User: The target is an FHA domain-containing protein from a Cytophagales bacterium, possibly just one domain of it, and the binder is a 66-residue minibinder.

Target sequence: MYHDLYQETSRQMKNHAWEEVEIALPDGTLEEKKDWRLYWNRGWSRFHLDRQEEALADMLGALKHTQESKDRATCLTFAGIVGLALGRYEASVNYFMQSLSLEDRAMTRKHLALAYQEQGATEAAERIHQAGLKKYPKDRERLAAYGDFLLDQGRIEEALEIQGQLKGKS

Starting design: MDDDDDDDDKKVVREKYKKVARQKRAVRRQYRRSRRSGSGGGFSFLQFLALNRKFEKILFRLLRLL

Modelled complex:
């Protein structure tokens, strides 16, 4: 009999069986197991089902059960991403900033900058990209994200310069 | 001269790059409008991310030709 809910629900997610994950992980089971990974699997599945408020609650539930700072940073980043989908840009900025204080990840900076852009804070968004590239000047993901920001601003020649650095890493 | 032909080819690729970049911006503006209107005609955040990723791949391939 298969009893590892994390492995089972992770396999269901790989097969895009989002509703099966939700059925496998009722509230009572999550409260009993207290495993942040199960909250994560249900939250991510709910996000794919466009149940964004429930997905956010599960990401915060996952955060509550994390013990390592890198896992906390992961949950905070995805709470921020779900917040973007909900249009809750200020809350998302707060989640992203908390995540960055634990781990400086390119994905987190990308979405933090996006949150600022959606609020019209273009200068702040650019500073987020520039600060990340100051720390990691050759990071492909950060270069790509900054180039994308420049394209969104209509600054095509600057974007070509930034993205030209990616050609050397073929 | 071979340099002249190469310059003409790169001008064509650069113009296609700019066209694709403008299309990408237009998709983002469309997504933003659908969010503000709350209309059922909009597309989901995940659909927007998927489209944005497809544009990024196209732009990167065009970049390699420059």
């Amino acid at each position: 009999m298969y009893h590892d809910l994390y492995q089972e629900t992770s396999r269901q997610m790989k097969n895009h069986a989002w509703e099966e994950v939700e059925i496998a992980l009722p509230d009572g089971t999550l409260e009993e197991k207290k495993d942040w990974r199960l909250y994560w699997n249900r939250g991510w599945s709910r996000f794919h089902l466009d149940r964004q408020e429930e997905a956010l609650a599960d990401m915060l539930g996952a955060l509550k059960h994390t013990q390592e700072s890198k896992d906390r940073a992961t949950c905070l980043t995805f709470a921020g991403i779900v917040g973007l989908a909900l249009g809750r840009y200020e809350a998302s900025v707060n989640y992203f900033m908390q995540s960055l204080s634990l781990e400086d990840r390119a994905m987190t900076r990308k979405h933090l900058a996006l949150a600022y852009q959606e609020q019209g804070a273009t200068e702040a968004a650019e500073r987020i990209h520039q600060a990340g590239l100051k720390k990691y000047p050759k990071d492909r993901e950060r270069l790509a994200a900054y180039g994308d920001f420049l394209l969104d601003q209509g600054r095509i020649e600057e974007a070509l310069e930034i993205q030209g650095q990616l050609k050397g890493k073929s | 001269m071979d340099d002249d032909d190469d310059d003409d080819d790169k001008k064509v690729v650069r113009e296609k790059y700019k066209k694709v970049a403008r299309q990408k911006r237009a998709v983002r503006r469309q997504y933003r409008r659908s969010r503000r209107s709350g209309s059922g005609g909009g597309f989901s955040f995940l659909q927007f991310l998927a489209l944005n990723r497809k544009f990024e791949k196209i732009l990167f391939r065009l970049l390699r030709l420059l």

Where do they meet?

Model: The binder's two helices lie against a mostly helical site that mixes hydrophobic patches with charged, largely acidic side chains. All structures and binding outcomes here are computed predictions, not laboratory measurements. Each design is compared with the running best, initially the starting design.

User: What does K18E/R28E do in the binder's first helix?

Model: It is predicted to bind worse and is dropped. Binder K18 forms a salt bridge with target E157 and rests against I156, while R28 pairs with target E118 and D152. The variant cannot be placed reliably, but glutamates facing these acids would probably be repelled. Neither mutation is tested alone.

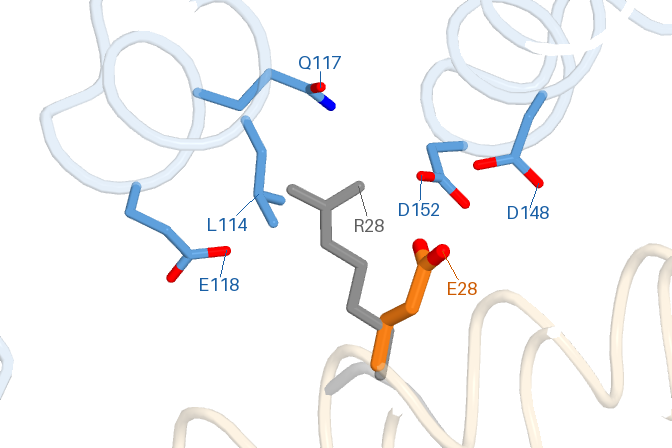
R28E, overlaid on the earlier pose, with the old side chain gray, the new one orange and target L114, Q117, E118, D148 and D152 blue. Throughout, dashed lines are the polar contacts of just the one model drawn; the discussion ignores those that don't recur across predictions.

User: What about R35L/L46F?

Model: This design ranks lower. Binder R35 hydrogen-bonds to the backbone of target A85 and L86, which a leucine side chain cannot do. In the second helix, L46 lies against target F47 and H48, where phenylalanine may fit poorly. The new pose is uncertain, and either mutation could be responsible.

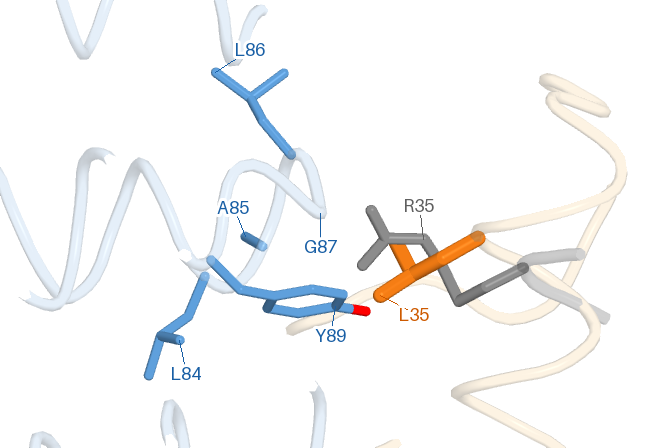
R35L beside target L84, A85, L86, G87 and Y89.

User: And Y17K/L46K?

Model: It scores below the running best. Binder Y17, in the first helix, covers target L151, I156 and L160 and hydrogen-bonds to Q163, while L46 meets the rings of target F47 and H48. No dependable pose emerges, but both mutations plausibly put charge where nonpolar contact is preferred.

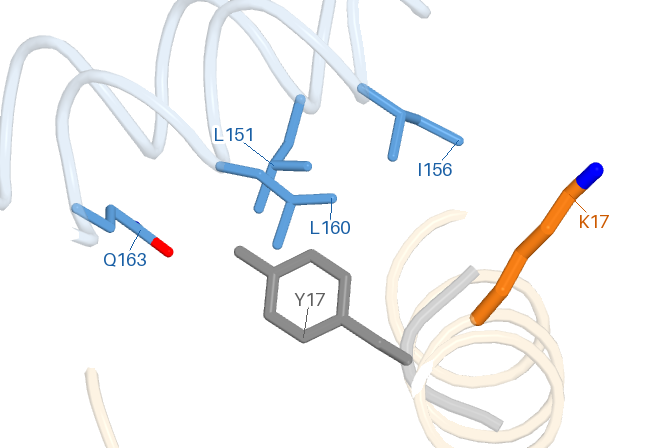
Y17K, overlaid on the earlier pose, with target L151, I156, L160 and Q163.

User: How does F45L fare?

Model: It is predicted to be damaging, so the starting design stays. From the second helix, binder F45 nestles among target F47, L84 and A85. Leucine may be too small to fill that space, though its placement is unresolved.

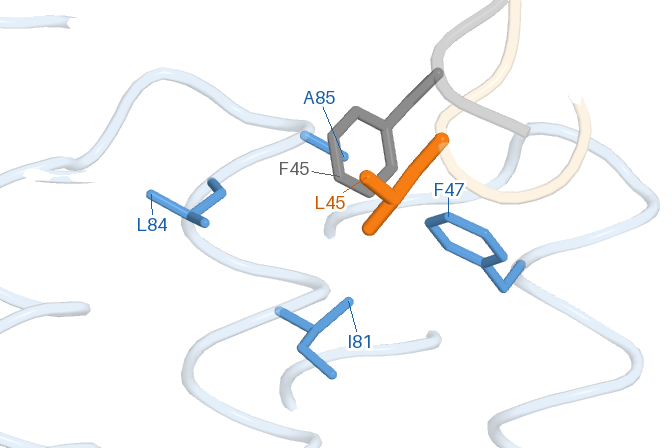
F45L near target F47, I81, L84 and A85.

User: What happens with R36A?

Model: It ranks higher and becomes the running best. Neither arginine nor alanine at this first-helix position makes lasting contact with the target, so the contacts do not explain the gain.

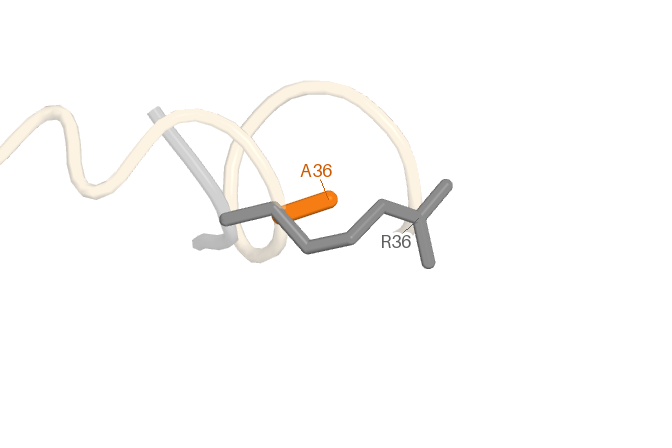
R36A, with no target residue close enough to draw.

User: With A36 in place, what does Y17L/R25Q do?

Model: It is predicted to bind far better, and both mutations carry forward. Binder L17 still covers target L151, I156 and L160, without tyrosine's hydrogen bond to Q163. Binder R25 contacts target D152 and G154 and bonds to the D152 backbone, whereas Q25 only grazes D152.

Elsewhere, binder V13 gains contact with target L160 and binder K24 with target L151, although K18 loses its salt bridge. A smaller residue at 17 may let the helix settle more snugly, but this design alone cannot divide the credit.

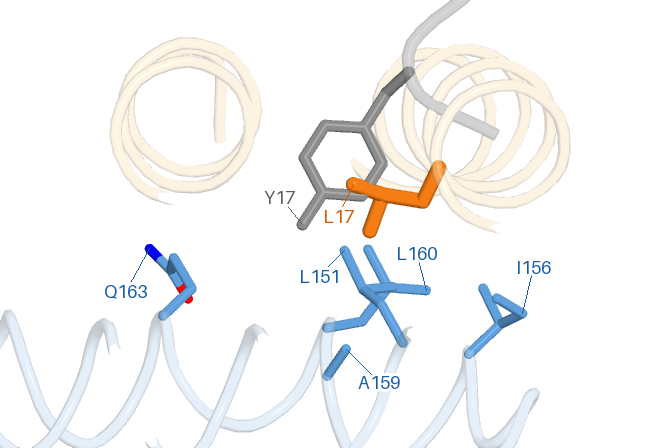
Y17L among target L151, I156, A159, L160 and Q163.

User: What about F45L/L59A?

Model: The pair scores far below the new running best. Binder L45 keeps target L84 and A85 but loses F47 and L114, both of which phenylalanine reaches in this background. Further along the second helix, L59 sits against target G147 and L151, while alanine only skims L151. Both mutations remove hydrophobic bulk, a likely cause of the drop.

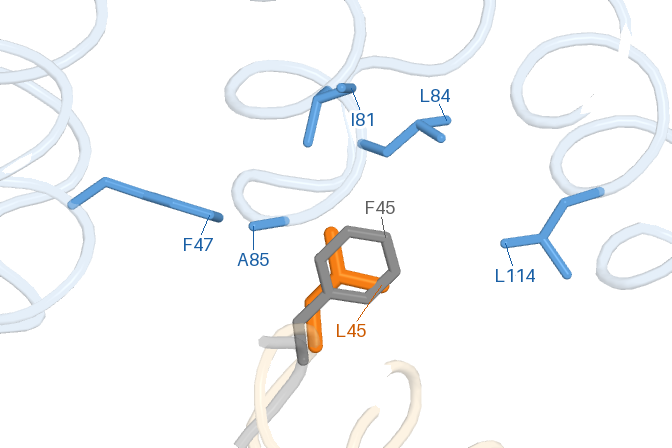
F45L, within the double mutation, near target F47, I81, L84, A85 and L114.

User: And F45L alone in this background?

Model: It also ranks far lower, with no trustworthy pose. Losing the ring that spans target F47, L84, A85 and L114 is therefore enough for a large predicted penalty. The separate cost of L59A remains unknown.

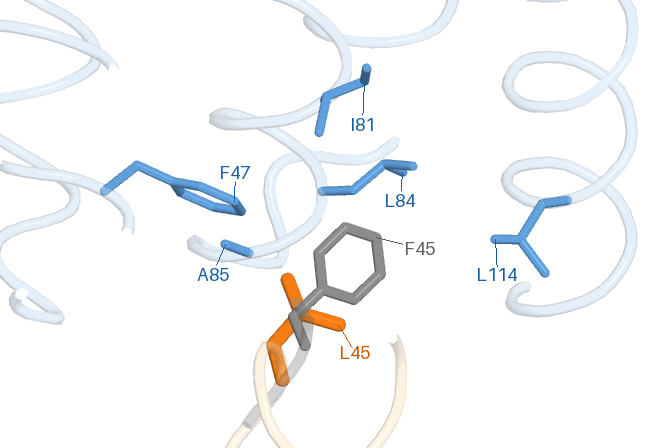
F45L alone, with target F47, I81, L84, A85 and L114.

User: What does R35T do?

Model: It is predicted to bind far worse. In the running best, binder R35 hydrogen-bonds to target Y89 and the backbone of A85. Threonine hardly reaches A85, the binder shifts, and its V13 and R14 lose contact with target L160. Arginine's long reach may help hold the whole helix in position.

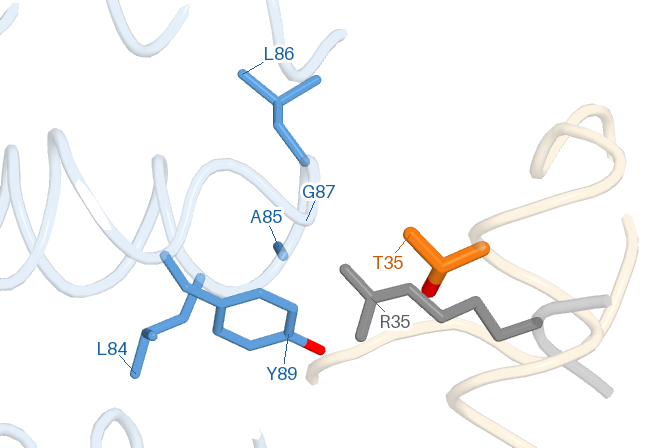
R35T facing target L84, A85, L86, G87 and Y89.

User: How about F60M in the second helix?

Model: This mutation is predicted to be advantageous and joins the running best. Binder F60 touches target R140, L143, A144 and L166, while methionine keeps only A144 and L166. Binder L17 also loses target I156. A flexible chain may fit more comfortably than a rigid ring, but the contacts alone do not account for the improvement.

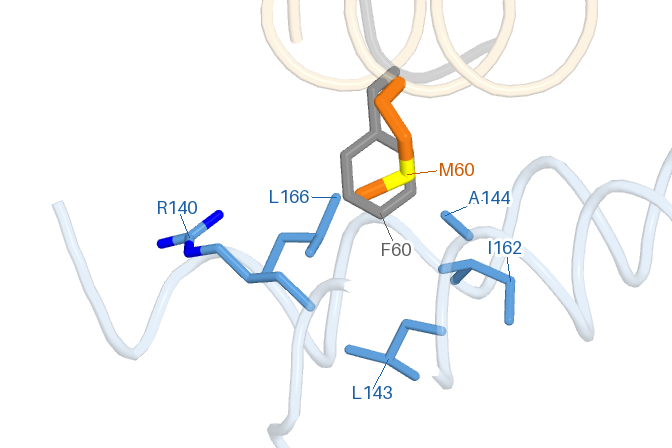
F60M beside target R140, L143, A144, I162 and L166.

User: What does A21S change?

Model: It is predicted to be tolerated, ranking about level, and A21 is retained. Serine preserves alanine's contact with target L151 and adds a hydrogen bond to its backbone. That bond may merely repay the cost of taking a hydroxyl out of water.

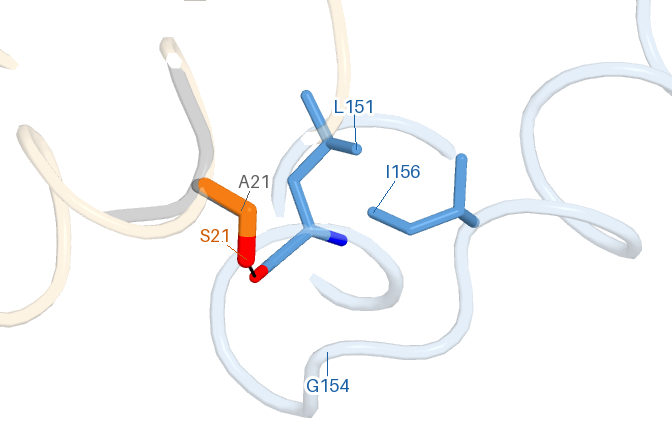
A21S near target L151, G154 and I156.

User: And R35K?

Model: It scores about the same as the running best, which keeps R35. Here arginine bonds to the backbone of target L84 and A85, while lysine only brushes L84, A85, G87 and Y89. Those bonds thus seem dispensable. Given the threonine result, a long, positively charged side chain may be what matters.

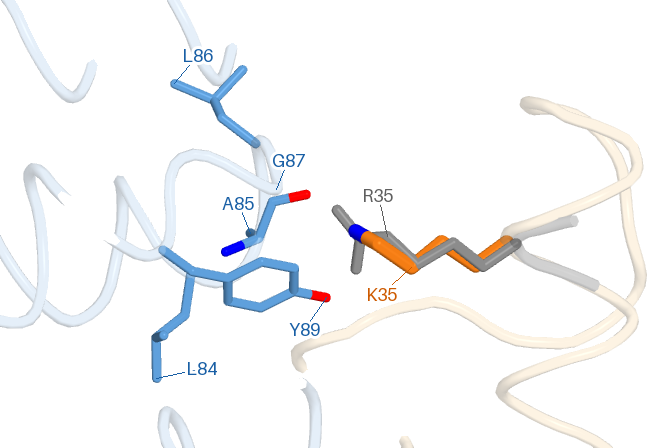
R35K alongside target L84, A85, L86, G87 and Y89.

User: What happens with L17Y?

Model: The design ranks far lower. Tyrosine regains target I156 and the hydrogen bond to Q163, but binder V13 loses target L160, and binder K24 no longer nestles against target D148. Because Q25 stays, this comparison isolates position 17 and supports leucine as a contributor to the earlier gain. The larger ring may prevent its neighbors from seating well.

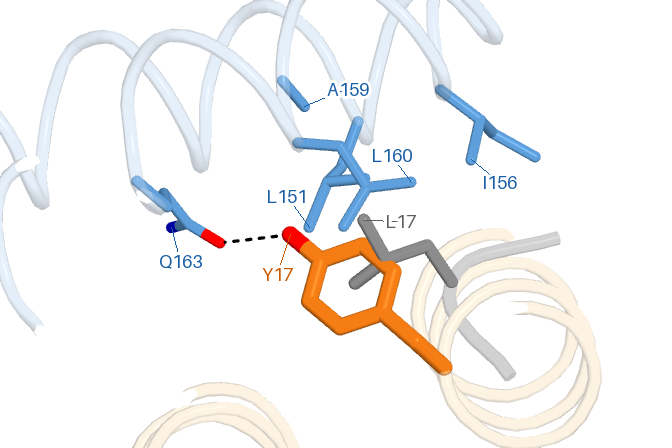
L17Y among target L151, I156, A159, L160 and Q163.

User: How does K24R fare?

Model: It is predicted to bind worse. Both side chains form salt bridges with target D148 and D152, but lysine also lies closely along L151 and D148, packing that arginine lacks. Binder V13 and R14 lose target L160 as well. With charge unchanged, the difference probably comes from shape.

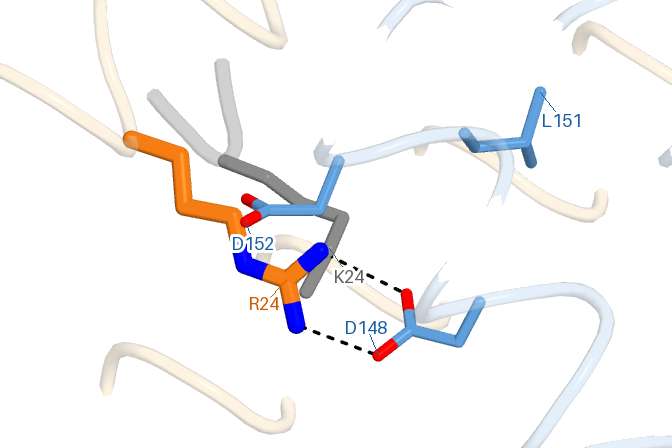
K24R with target D148, L151 and D152.

User: What about R28M/E56R?

Model: This design scores far below the running best. Binder M28 touches target E118 but cannot keep arginine's salt bridges to E118 and D152. In the second helix, E56 pairs with target K110 despite sitting near the acidic D148. R56 instead pairs with D148 and brings positive charge close to K110, and the pose moves. Either mutation could contribute to the loss.

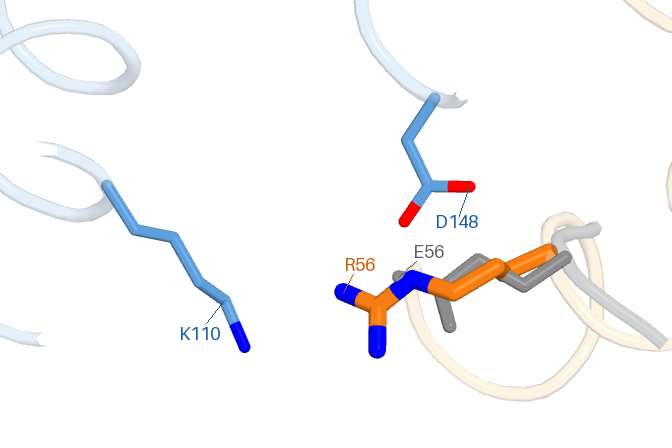
E56R near target K110 and D148, with the old binder overlaid on the new pose.

User: And E56R by itself?

Model: It is predicted to be severely damaging. Binder R56 still touches target D148, now without a salt bridge, and loses both the K110 pairing and the A144 contact. Matching the local lysine appears more valuable than adding positive charge near the acids. The effect of R28M alone stays unknown.

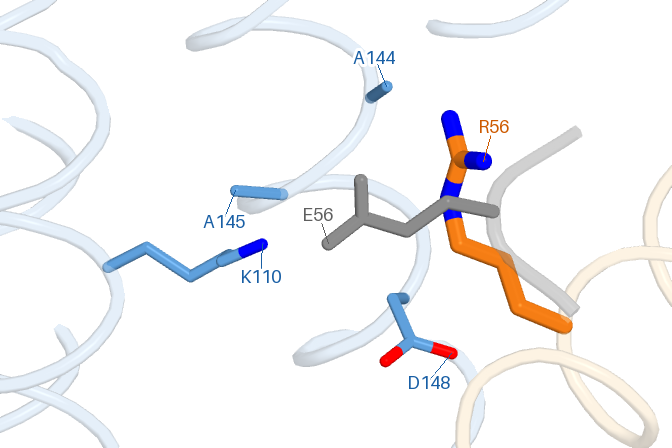
E56R beside target K110, A144, A145 and D148.

User: What does L17K do?

Model: It ranks far lower. Binder L17 rests on target L151 and L160, and the lysine variant has no reliable placement. Burying a charge against these leucines is probably costly. Together with the tyrosine result, this suggests a preference for a medium-sized, nonpolar residue.

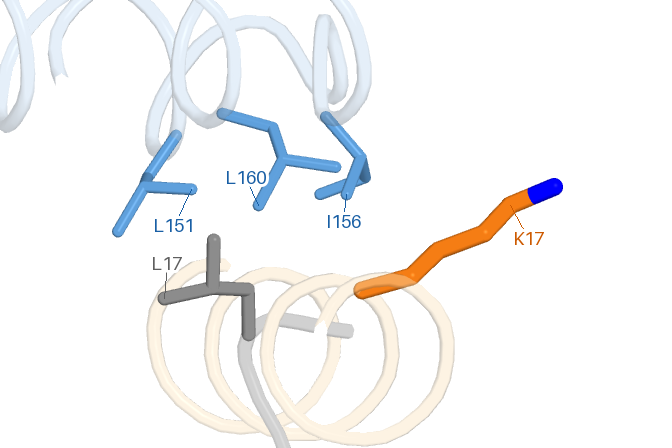
L17K, overlaid on the earlier pose, with target L151, I156 and L160.

User: How about Y31L in the first helix?

Model: It is predicted to bind far worse. Binder Y31 makes only glancing contact with target E118, and leucine makes no consistent contact, which hardly explains so large a drop. However, binder K24, R35 and F45 lose interactions with target L151, A85 and L114, respectively, so tyrosine may support the interface indirectly.

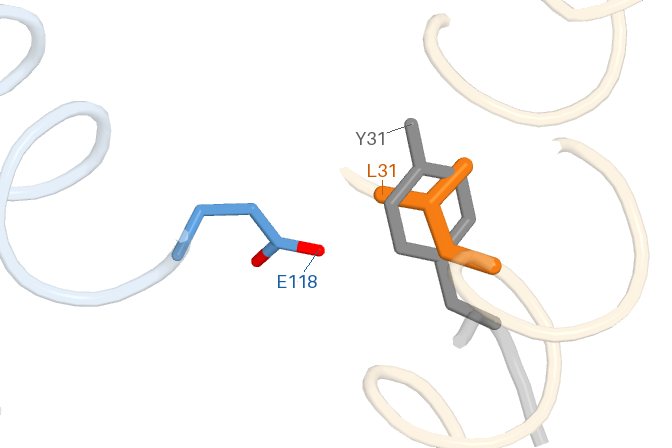
Y31L near target E118.

User: Which design comes out best overall?

Model: The one carrying Y17L/R25Q/R36A/F60M. It ranks far above the starting design, and its interface is predicted with confidence.

Final sequence: MDDDDDDDDKKVVREKLKKVARQKQAVRRQYRRSRASGSGGGFSFLQFLALNRKFEKILMRLLRLL

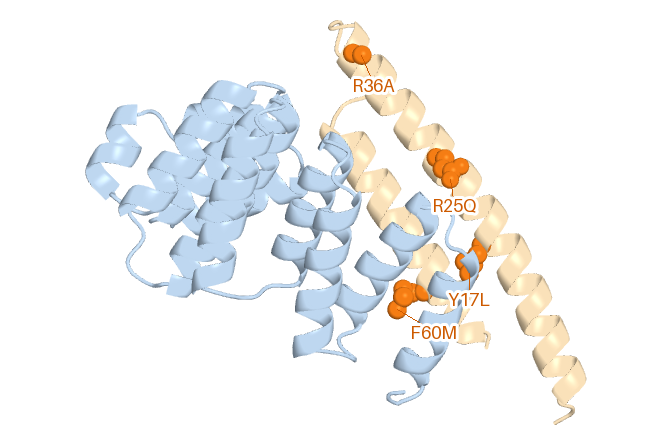
The final complex, with the target pale blue, the binder pale orange and side chains that differ from the start as orange spheres.

User: What does this target want from a binder?

Model: The predictions favor hydrophobic side chains sized to each patch. That means leucine at binder position 17 against target L151 and L160, phenylalanine at 45 against target F47, L84, A85 and L114, and methionine over phenylalanine at 60. Binder L46, L59 and L63 extend this surface, though their individual contributions are untested. Position 21 accepts alanine or serine.

Around these, the favored charges match their local partners: binder K24 with target D148 and D152, binder E56 with target K110, and arginine or lysine at 35 near target L84 and A85. Binder R14, R28 and R32 also form modelled salt bridges with target acids. Tyrosine at 31 and alanine at 36 are preferred despite little or no direct contact.

The predictions argue against tyrosine or lysine at 17, arginine at 24 or 56, leucine at 31 or 45, threonine at 35, and making 18 and 28 acidic together. They favor fit over simply adding contacts, since an extra hydrogen bond can accompany an unchanged or much lower ranking.